The target was the bacterial toxin HigB-2: MHFIETSVFTRRIVELLSDDEYRELQAYLFNFPDAGKLIPGSGGLRKLRWSIAGTGRRGGVRVIYYWVVQQDIILFLFAFRKNERADLTPEQIRALRQVVEKEYP

The starting binder was a 123-residue nanobody: DVQLVESGGGLVQPGGSLRLSCAASGFTISSYNMGWFRQAPGKEREFIGAINGKTGSTFYAVSVKGRFTISRDNSKNTLYLQMNSLRPEDTAVYYCAAMSPDGTPDPEELDYWGQGTLVTVSS

Computed backbone of the complex, before any changes:
């Protein structure tokens, strides 16, 4: 399995997770690539609520990704903290979908 | 009716081993990602590991990796947790859970929980 990041995701993920925590997220998705909930009307985008055990933590990380099943690729699109942002708008979902369509038509 | 029943908990010395069972009824465990969680006194429930229903692949939280092993017997519709090298900090009520088909390790998002089995590791 290969993990590919958008530049937006790369900037956000280093702000949200330590390197060890990000490796743990990747290991989880390696074993459970369909763990993220399908976003209705998105053409296959998934939202993962990443809240692995941590004492006293409020608000987990939300990860938006696309699983290219045939090529065994996880394309990380965006990430945000639960308490910093409401859910994505239809316009934001449409923009992320366009990134996927450009890379994997 | 969906039920998950954990068993096998008890009192064990540090360094000891226990095997927990989770008997499922009302659904087929291989159709779900199945997980183990624990809750120590005064703490939130903690995800400790899961098994992918379709592939049988496993994942473990760092706190238990290398010491705990998840397995299943689909013919008995039963999930297992083998716990080795137990430590006092492993003392908790242990729960199995059926995760949705989209499976998440967030305790607030789980579909079904068992009643739990107490594991006490005495110092």
């Amino acid at each position: 399995m290969h993990f590919i990041e958008t530049s937006v995701f790369t900037r956000r993920i280093v702000e949200l997770l330590s390197d060890d925590e990000y490796r743990e997220l990747q290991a989880y998705l390696f074993n459970f690539p369909d763990a993220g909930k399908l976003i209705p009307g998105s053409g296959g985008l998934r939202k993962l609520r990443w809240s692995i055990a941590g004492t006293g933590r409020r608000g987990g990380v939300r990860v938006i990704y696309y699983w290219v099943v045939q090529q065994d690729i996880i394309l990380f699109l965006f990430a945000f903290r639960k308490n910093e942002r409401a859910d994505l708008t239809p316009e934001q979902i449409r923009a992320l979908r366009q990134v996927v369509e450009k890379e994997y038509p | 009716d969906v039920q998950l029943v954990e068993s096998g908990g008890g009192l064990v010395q540090p360094g000891g081993s226990l095997r927990l069972s989770c008997a499922a009824s009302g659904f087929t465990i291989s159709s779900y990602n199945m997980g183990w969680f624990r809750q120590a006194p005064g703490k939130e429930r903690e995800f400790i590991g899961a098994i992918n229903g379709k592939t049988g692949s496993t994942f473990y939280a760092v706190s238990v990796k290398g010491r705990f092993t998840i397995s299943r017997d689909n013919s008995k519709n039963t999930l297992y947790l083998q716990m080795n090298s137990l430590r006092p900090e492993d003392t908790a009520v242990y729960y199995c859970a059926a995760m949705s088909p989209d499976g998440t390790p967030d305790p607030e998002e789980l579909d079904y929980w068992g009643q739990g089995t107490l594991v006490t590791v005495s110092s």

The site on the toxin had a helical side, where E24, A27, Y28 and N31 led into the loop residue F32. Nearby lay the loop from D34 to K37 and a strand carrying R49 and W50. The nanobody met the helix and F32 mainly through CDR2, while CDR3 reached toward K37, R49 and W50. Numbering is sequential along each chain and follows no antibody scheme. All structures and binding effects described here came from computational prediction, not from experiments.

The first design carried N52M in CDR2 and was predicted to diminish binding sharply. Binder N52 had hydrogen-bonded to the backbone of target N31 and rested against target F32. Methionine is longer and lacks the amide, which probably spoiled that fit, although the variant could not be placed reliably on the toxin. N52 stayed.

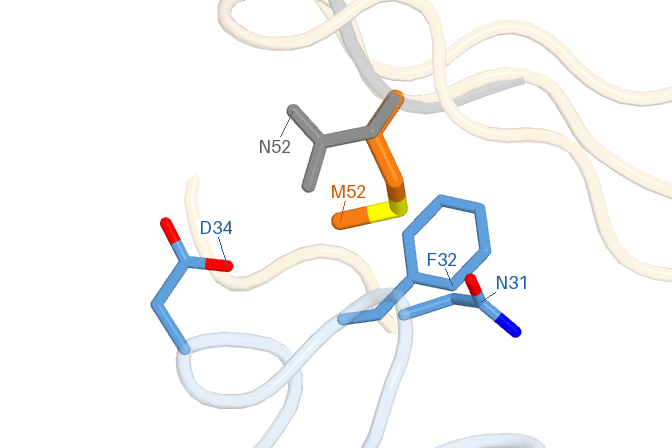
N52M laid onto the earlier pose near target N31, F32 and D34, with the old side chain gray, the new one orange and target residues blue. Here and below, any dashes link polar atoms that lie close in one sampled model; the text goes by what most predictions agree on, which may be fewer bonds.

T104S, in CDR3, was expected to enhance affinity. Both threonine and serine hydrogen-bonded to the backbone of target R49, so the contacts did not explain the gain. Serine keeps the hydroxyl without the methyl group and may have settled more easily against the strand. This became the best design so far.

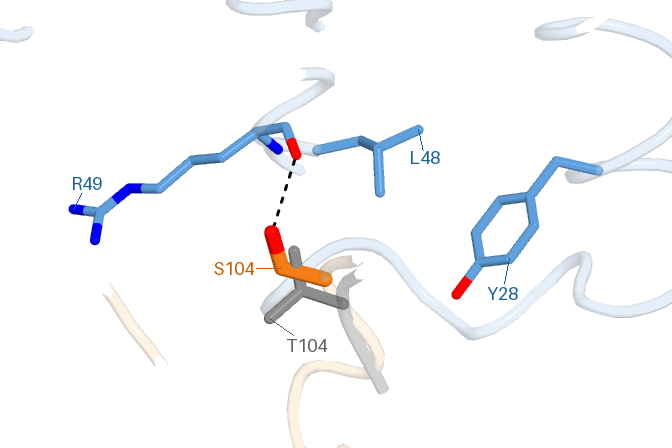
T104S beside target Y28, L48 and R49.

With S104E at the same position, predicted affinity was lower. Glutamate lay against target K37 and R49 and formed a salt bridge with R49, but the hydrogen bond to the R49 backbone disappeared. The charge pair apparently did not make up for losing a small hydroxyl next to the strand, and serine was retained.

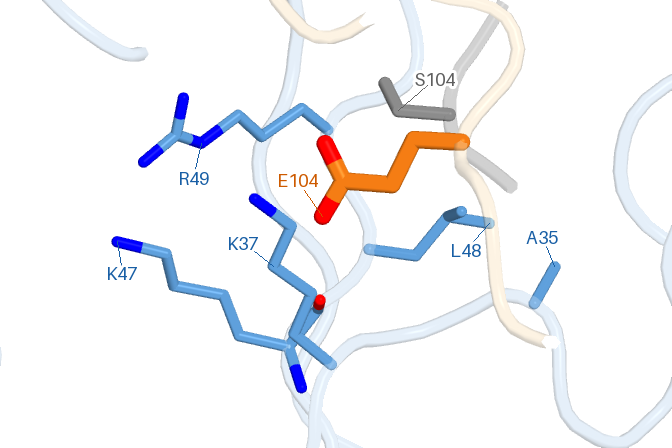
S104E with target A35, K37, K47, L48 and R49.

The next design combined N52F and T58S in CDR2 and was expected to be a much weaker binder. Both original residues had hydrogen-bonded to target N31, and the variant had no dependable pose. T58 had used its backbone, which serine shares, whereas phenylalanine removed the N52 amide. Given the methionine result, N52F was the likelier cause, though it was not tested alone. Neither substitution was kept.

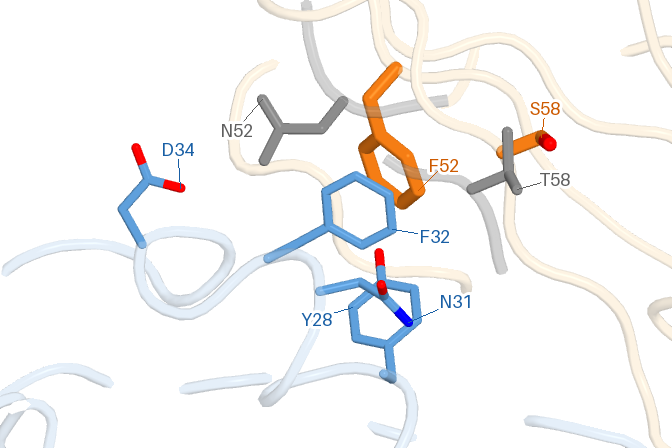
N52F and T58S near target Y28, N31, F32 and D34.

L110I, toward the end of CDR3, was predicted to boost binding greatly. Neither leucine nor isoleucine made a lasting contact with the toxin, so the interface offered no direct explanation. A side chain that branches closer to the backbone might have helped shape the loop. I110 joined S104 in the best design so far.

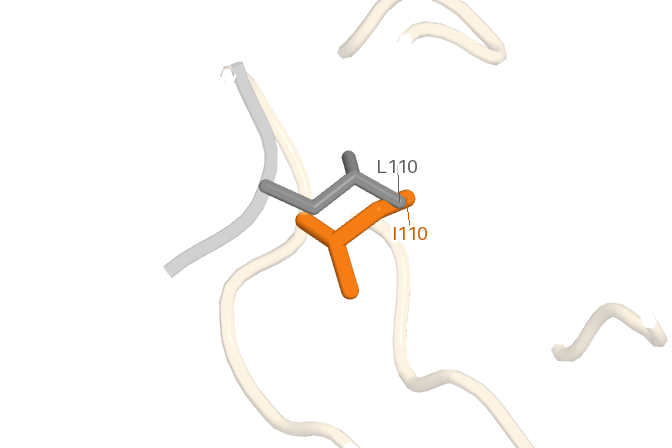
L110I, with no target residue near enough to be drawn.

Pairing P105A with E109G gave a far lower predicted affinity. Binder P105 had sat against target Y28 and W50, whereas alanine reached only W50. Glycine gave up the E109 salt bridge to target R49, and binder D106 and E108 also lost their bridges to that arginine, with D106 pairing with target R62 instead. Reduced aromatic packing, lost charge pairs and a looser loop could all have contributed. Both substitutions were dropped.

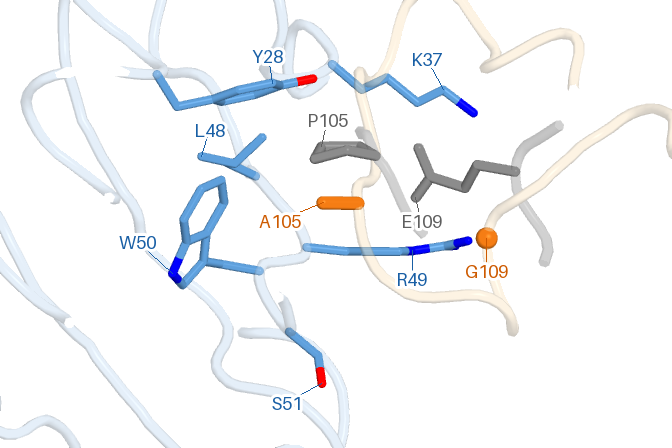
P105A and E109G near target Y28, K37, R49 and W50.

F59D in CDR2 was expected to reduce affinity severely. The phenylalanine had spanned target E24, A27, Y28 and F32, and with aspartate no trustworthy binding pose emerged. A short, charged side chain was presumably a poor match for a largely nonpolar patch bordered by the acidic E24. F59 remained.

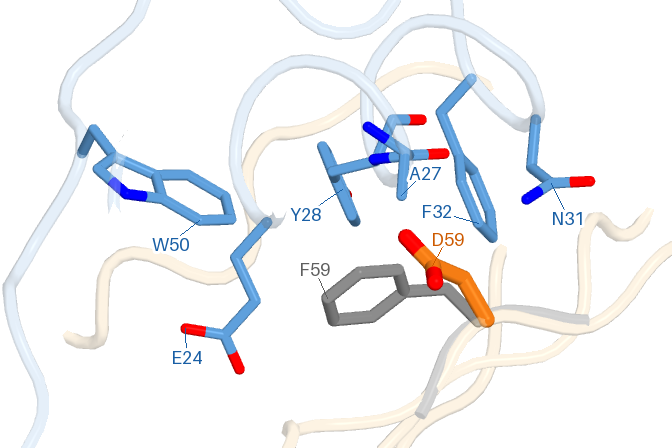
F59D laid onto the earlier pose among target E24, A27, Y28, N31, F32 and W50.

A design with D102S and P105I was predicted to diminish binding. Binder D102 had leaned on target K37 and shared a backbone hydrogen bond with it, while serine only skimmed the loop from D34 to K37. Isoleucine still met target Y28 and W50. Elsewhere, binder F47 lost its contact with target Y28, and binder V62 and G103 lost hydrogen bonds to target E24 and A35, respectively. That suggested a shift across the interface, which could not be assigned to either substitution. The pair was set aside.

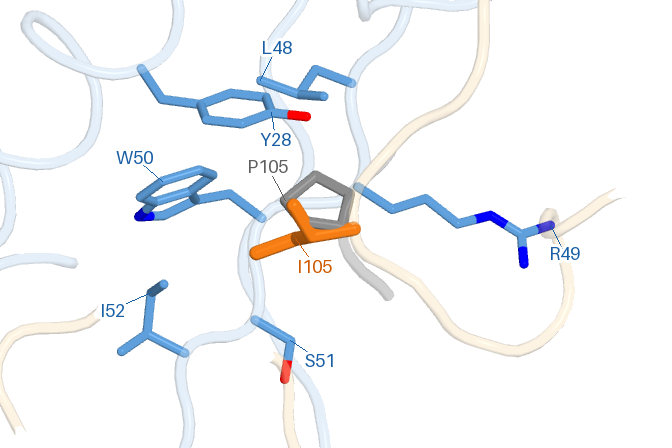
P105I beside target Y28, R49, W50 and I52.

S104T restored the starting threonine, now alongside I110, and predicted affinity was lower. The hydrogen bond to the target R49 backbone survived, threonine added a contact with target L48, and binder E109 gained a salt bridge to target K37. Those additions did not account for the decline, but the result agreed with the earlier preference for serine, which stayed.

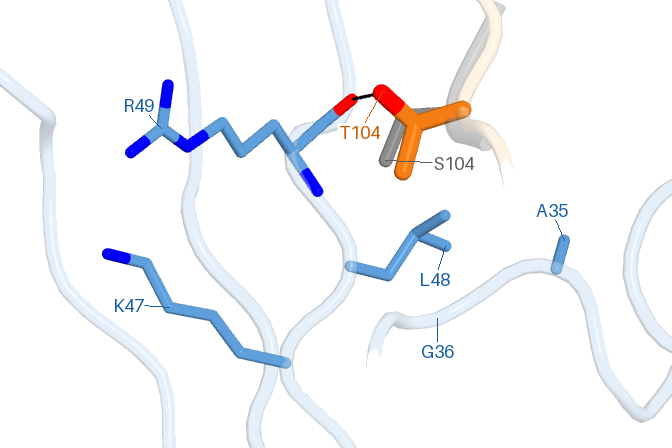
S104T with target A35, G36, K47, L48 and R49.

S104T together with E108D was also expected to be a weaker binder than the best design so far. Threonine kept serine's contacts with target R49. The shorter aspartate lost the E108 salt bridge to R49 and only grazed target K82, and binder G103 lost its backbone bond to target A35. Since S104T was unfavorable alone, E108D could not be blamed on this evidence. Neither was carried forward.

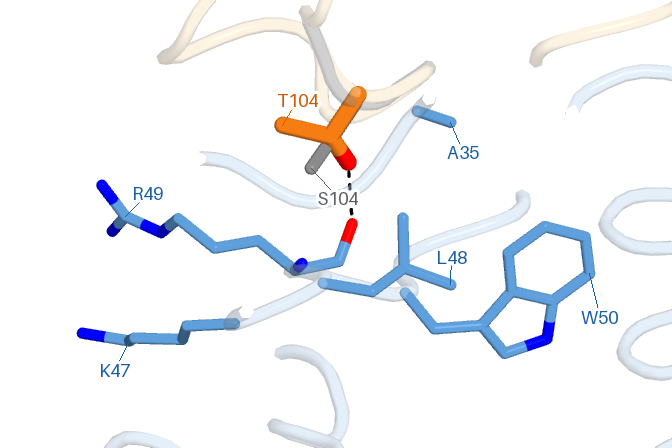
S104T near target A35, K47, L48, R49 and W50.

D102R and P107N, both in CDR3, were together expected to reduce affinity. Arginine exchanged the contacts with target K37 for a backbone hydrogen bond to target A35, while binder G103 switched its bond from A35 to target Y28 and S104 stopped packing against target R49. Position 107 had no consistent target contact before or after. A positive charge near K37 and the loss of a loop-stiffening proline were both plausible causes, and the design was discarded.

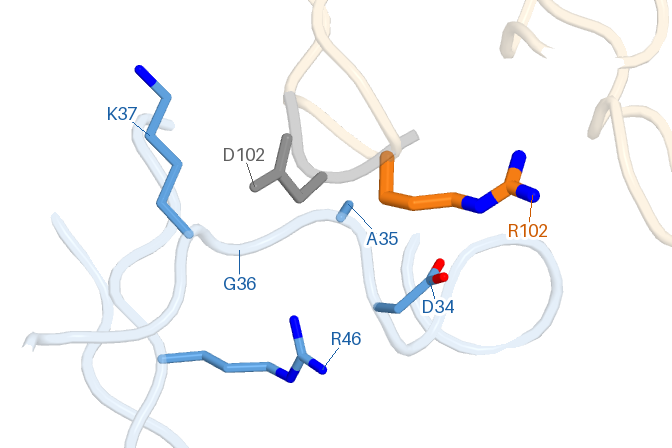
D102R with target D34, A35, G36, K37 and R46.

Predicted affinity was much lower with N33D in CDR1 plus S104P. The complex could not be modelled with confidence, leaving only the old contacts as a guide. Binder N33 had rested on target F32, where aspartate would put a charge against a nonpolar ring. Proline has neither a hydroxyl nor a backbone NH to offer the backbone of target R49. Either could have been damaging, and neither was kept.

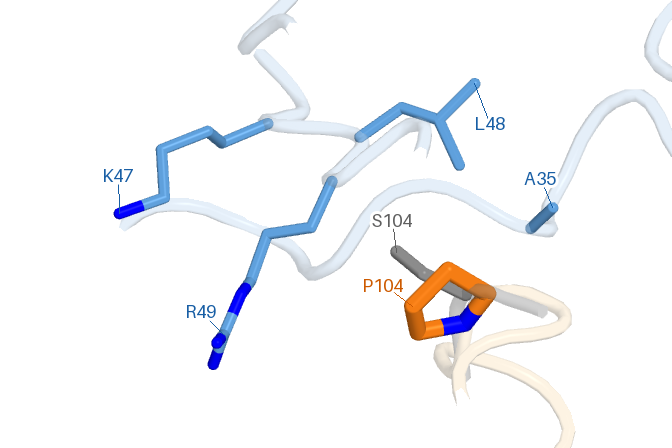
S104P near target A35, K47, L48 and R49.

I51F in CDR2 and P101L in CDR3 were jointly predicted to boost binding. Before and after, binder position 51 only brushed target F32, and position 101 made just glancing contact with target D34 and A35. The contacts therefore left the gain unexplained, though packing within the nanobody or the shape of CDR3 may have changed. Both entered the best design so far.

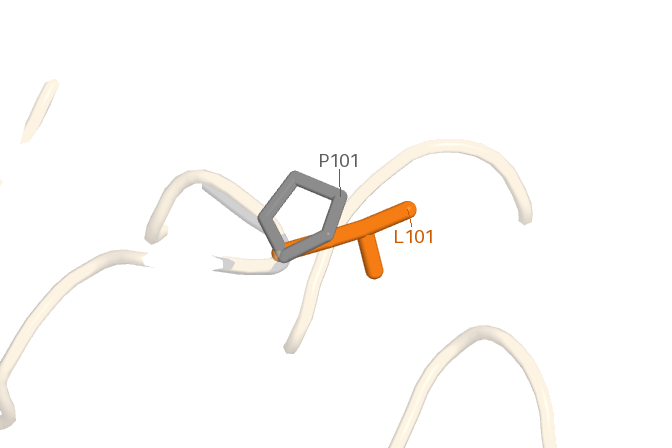
P101L, with no target residue within drawing distance.

The design carrying F51L and S104M was expected to be a far weaker binder. It yielded no reliable pose. Binder F51 had been marginal to the interface, whereas S104 had both packed against target R49 and hydrogen-bonded to its backbone. A long side chain without a hydroxyl at 104 seemed the more likely problem, but the two effects were not separated. F51 and S104 stayed.

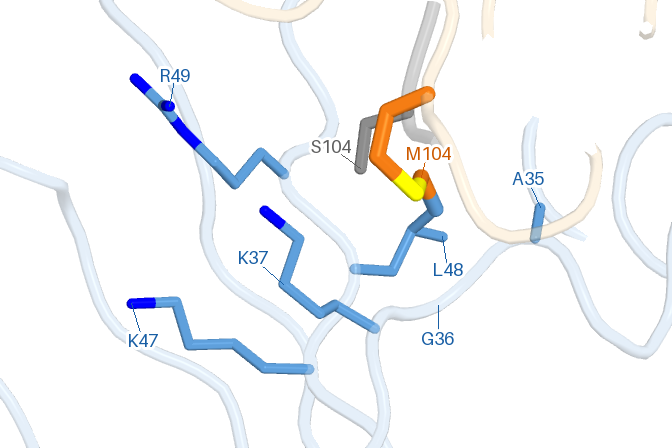
S104M among target A35, G36, K37, K47, L48 and R49.

With T58I and L101F, predicted affinity was higher. Isoleucine preserved the hydrogen bond to target N31, as that bond came from the binder's backbone, and F101 remained at the fringe of target D34 and A35. Binder F47 and F59 lost contact with target I52, and G103 lost its bond to target A35. Nothing in these contacts explained the improvement or singled out one substitution. Both were adopted into the best design so far.

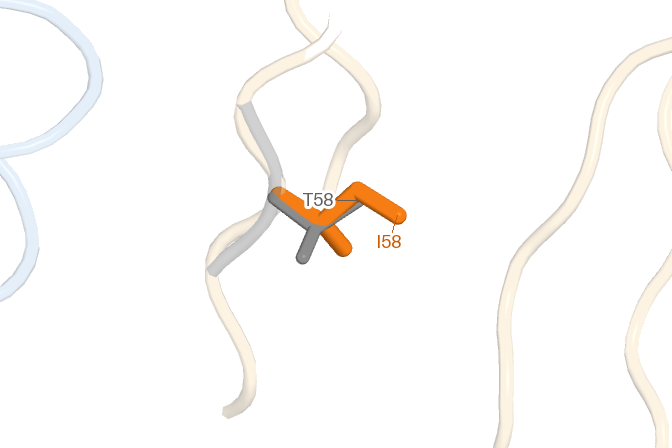
T58I, with no target residue close enough to appear.

F51V with E108D was predicted to leave binding about the same. Valine, like phenylalanine, scarcely reached target F32. Aspartate lost the salt bridges that E108 had made with target R49 and K82, and binder F59 lost contact with target W50. Meanwhile, binder F47 and F59 regained target I52, and D102 added a backbone hydrogen bond to target G36. The gains may have offset the losses, or the E108 bridges may have mattered little. The pair was not adopted.

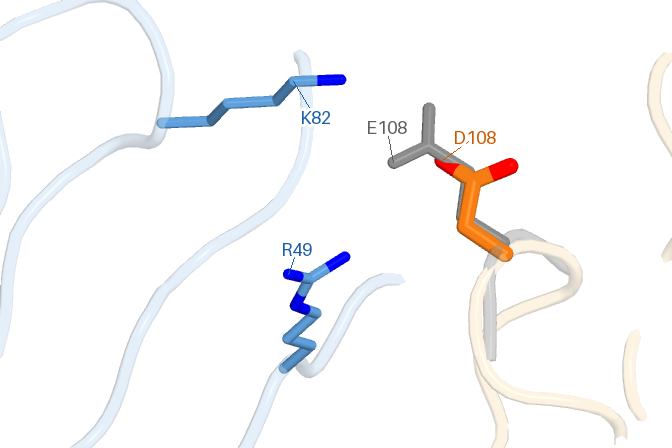
E108D beside target R49 and K82.

F51V alone likewise left predicted affinity essentially unchanged. Contact with target F32 was still minimal, and binder D102 again gained the backbone bond to target G36. Position 51 thus appeared to accept either hydrophobic residue, which also suggested that E108D had cost little in the previous design. F51 was retained.

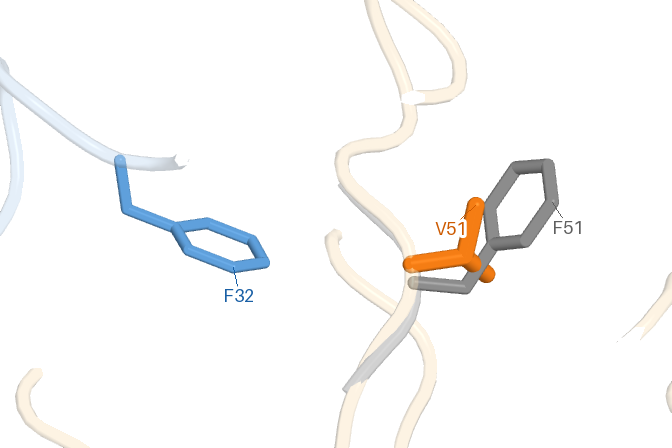
F51V next to target F32.

The best design overall carried I51F, T58I, P101F, T104S and L110I. It had a confidently modelled interface and was expected to be a much stronger binder than the starting nanobody.

Its sequence was: DVQLVESGGGLVQPGGSLRLSCAASGFTISSYNMGWFRQAPGKEREFIGAFNGKTGSIFYAVSVKGRFTISRDNSKNTLYLQMNSLRPEDTAVYYCAAMSFDGSPDPEEIDYWGQGTLVTVSS

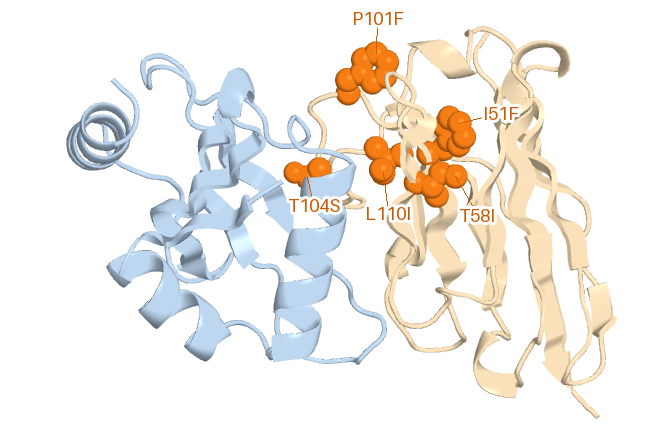
The whole final complex, with the target pale blue, the binder pale orange and side chains that differ from the start as orange spheres.

On the helical side of HigB-2, the predictions favored an aromatic residue at binder position 59 to cover the patch around target Y28 and F32, and asparagine at 52 to bond with the backbone of target N31. Along the strand, they favored a small hydroxyl at 104, with serine ahead of threonine and glutamate. The best design also kept P105 against target Y28 and W50, D102 at target K37 and E109 at target R49, although these were only tested in paired substitutions. Away from the main contacts, the predictions strongly preferred isoleucine to leucine at 110, favored I58 and F101 as a pair, and tolerated valine or phenylalanine at 51.

The predictions argued against large hydrophobic residues at 52, aspartate at 59 and any of the larger residues tried in place of serine at 104. With less certainty, they also argued against putting a charge at 33 beside target F32, replacing the prolines at 105 and 107, and removing or reversing the negative charges that CDR3 presented to target K37 and R49.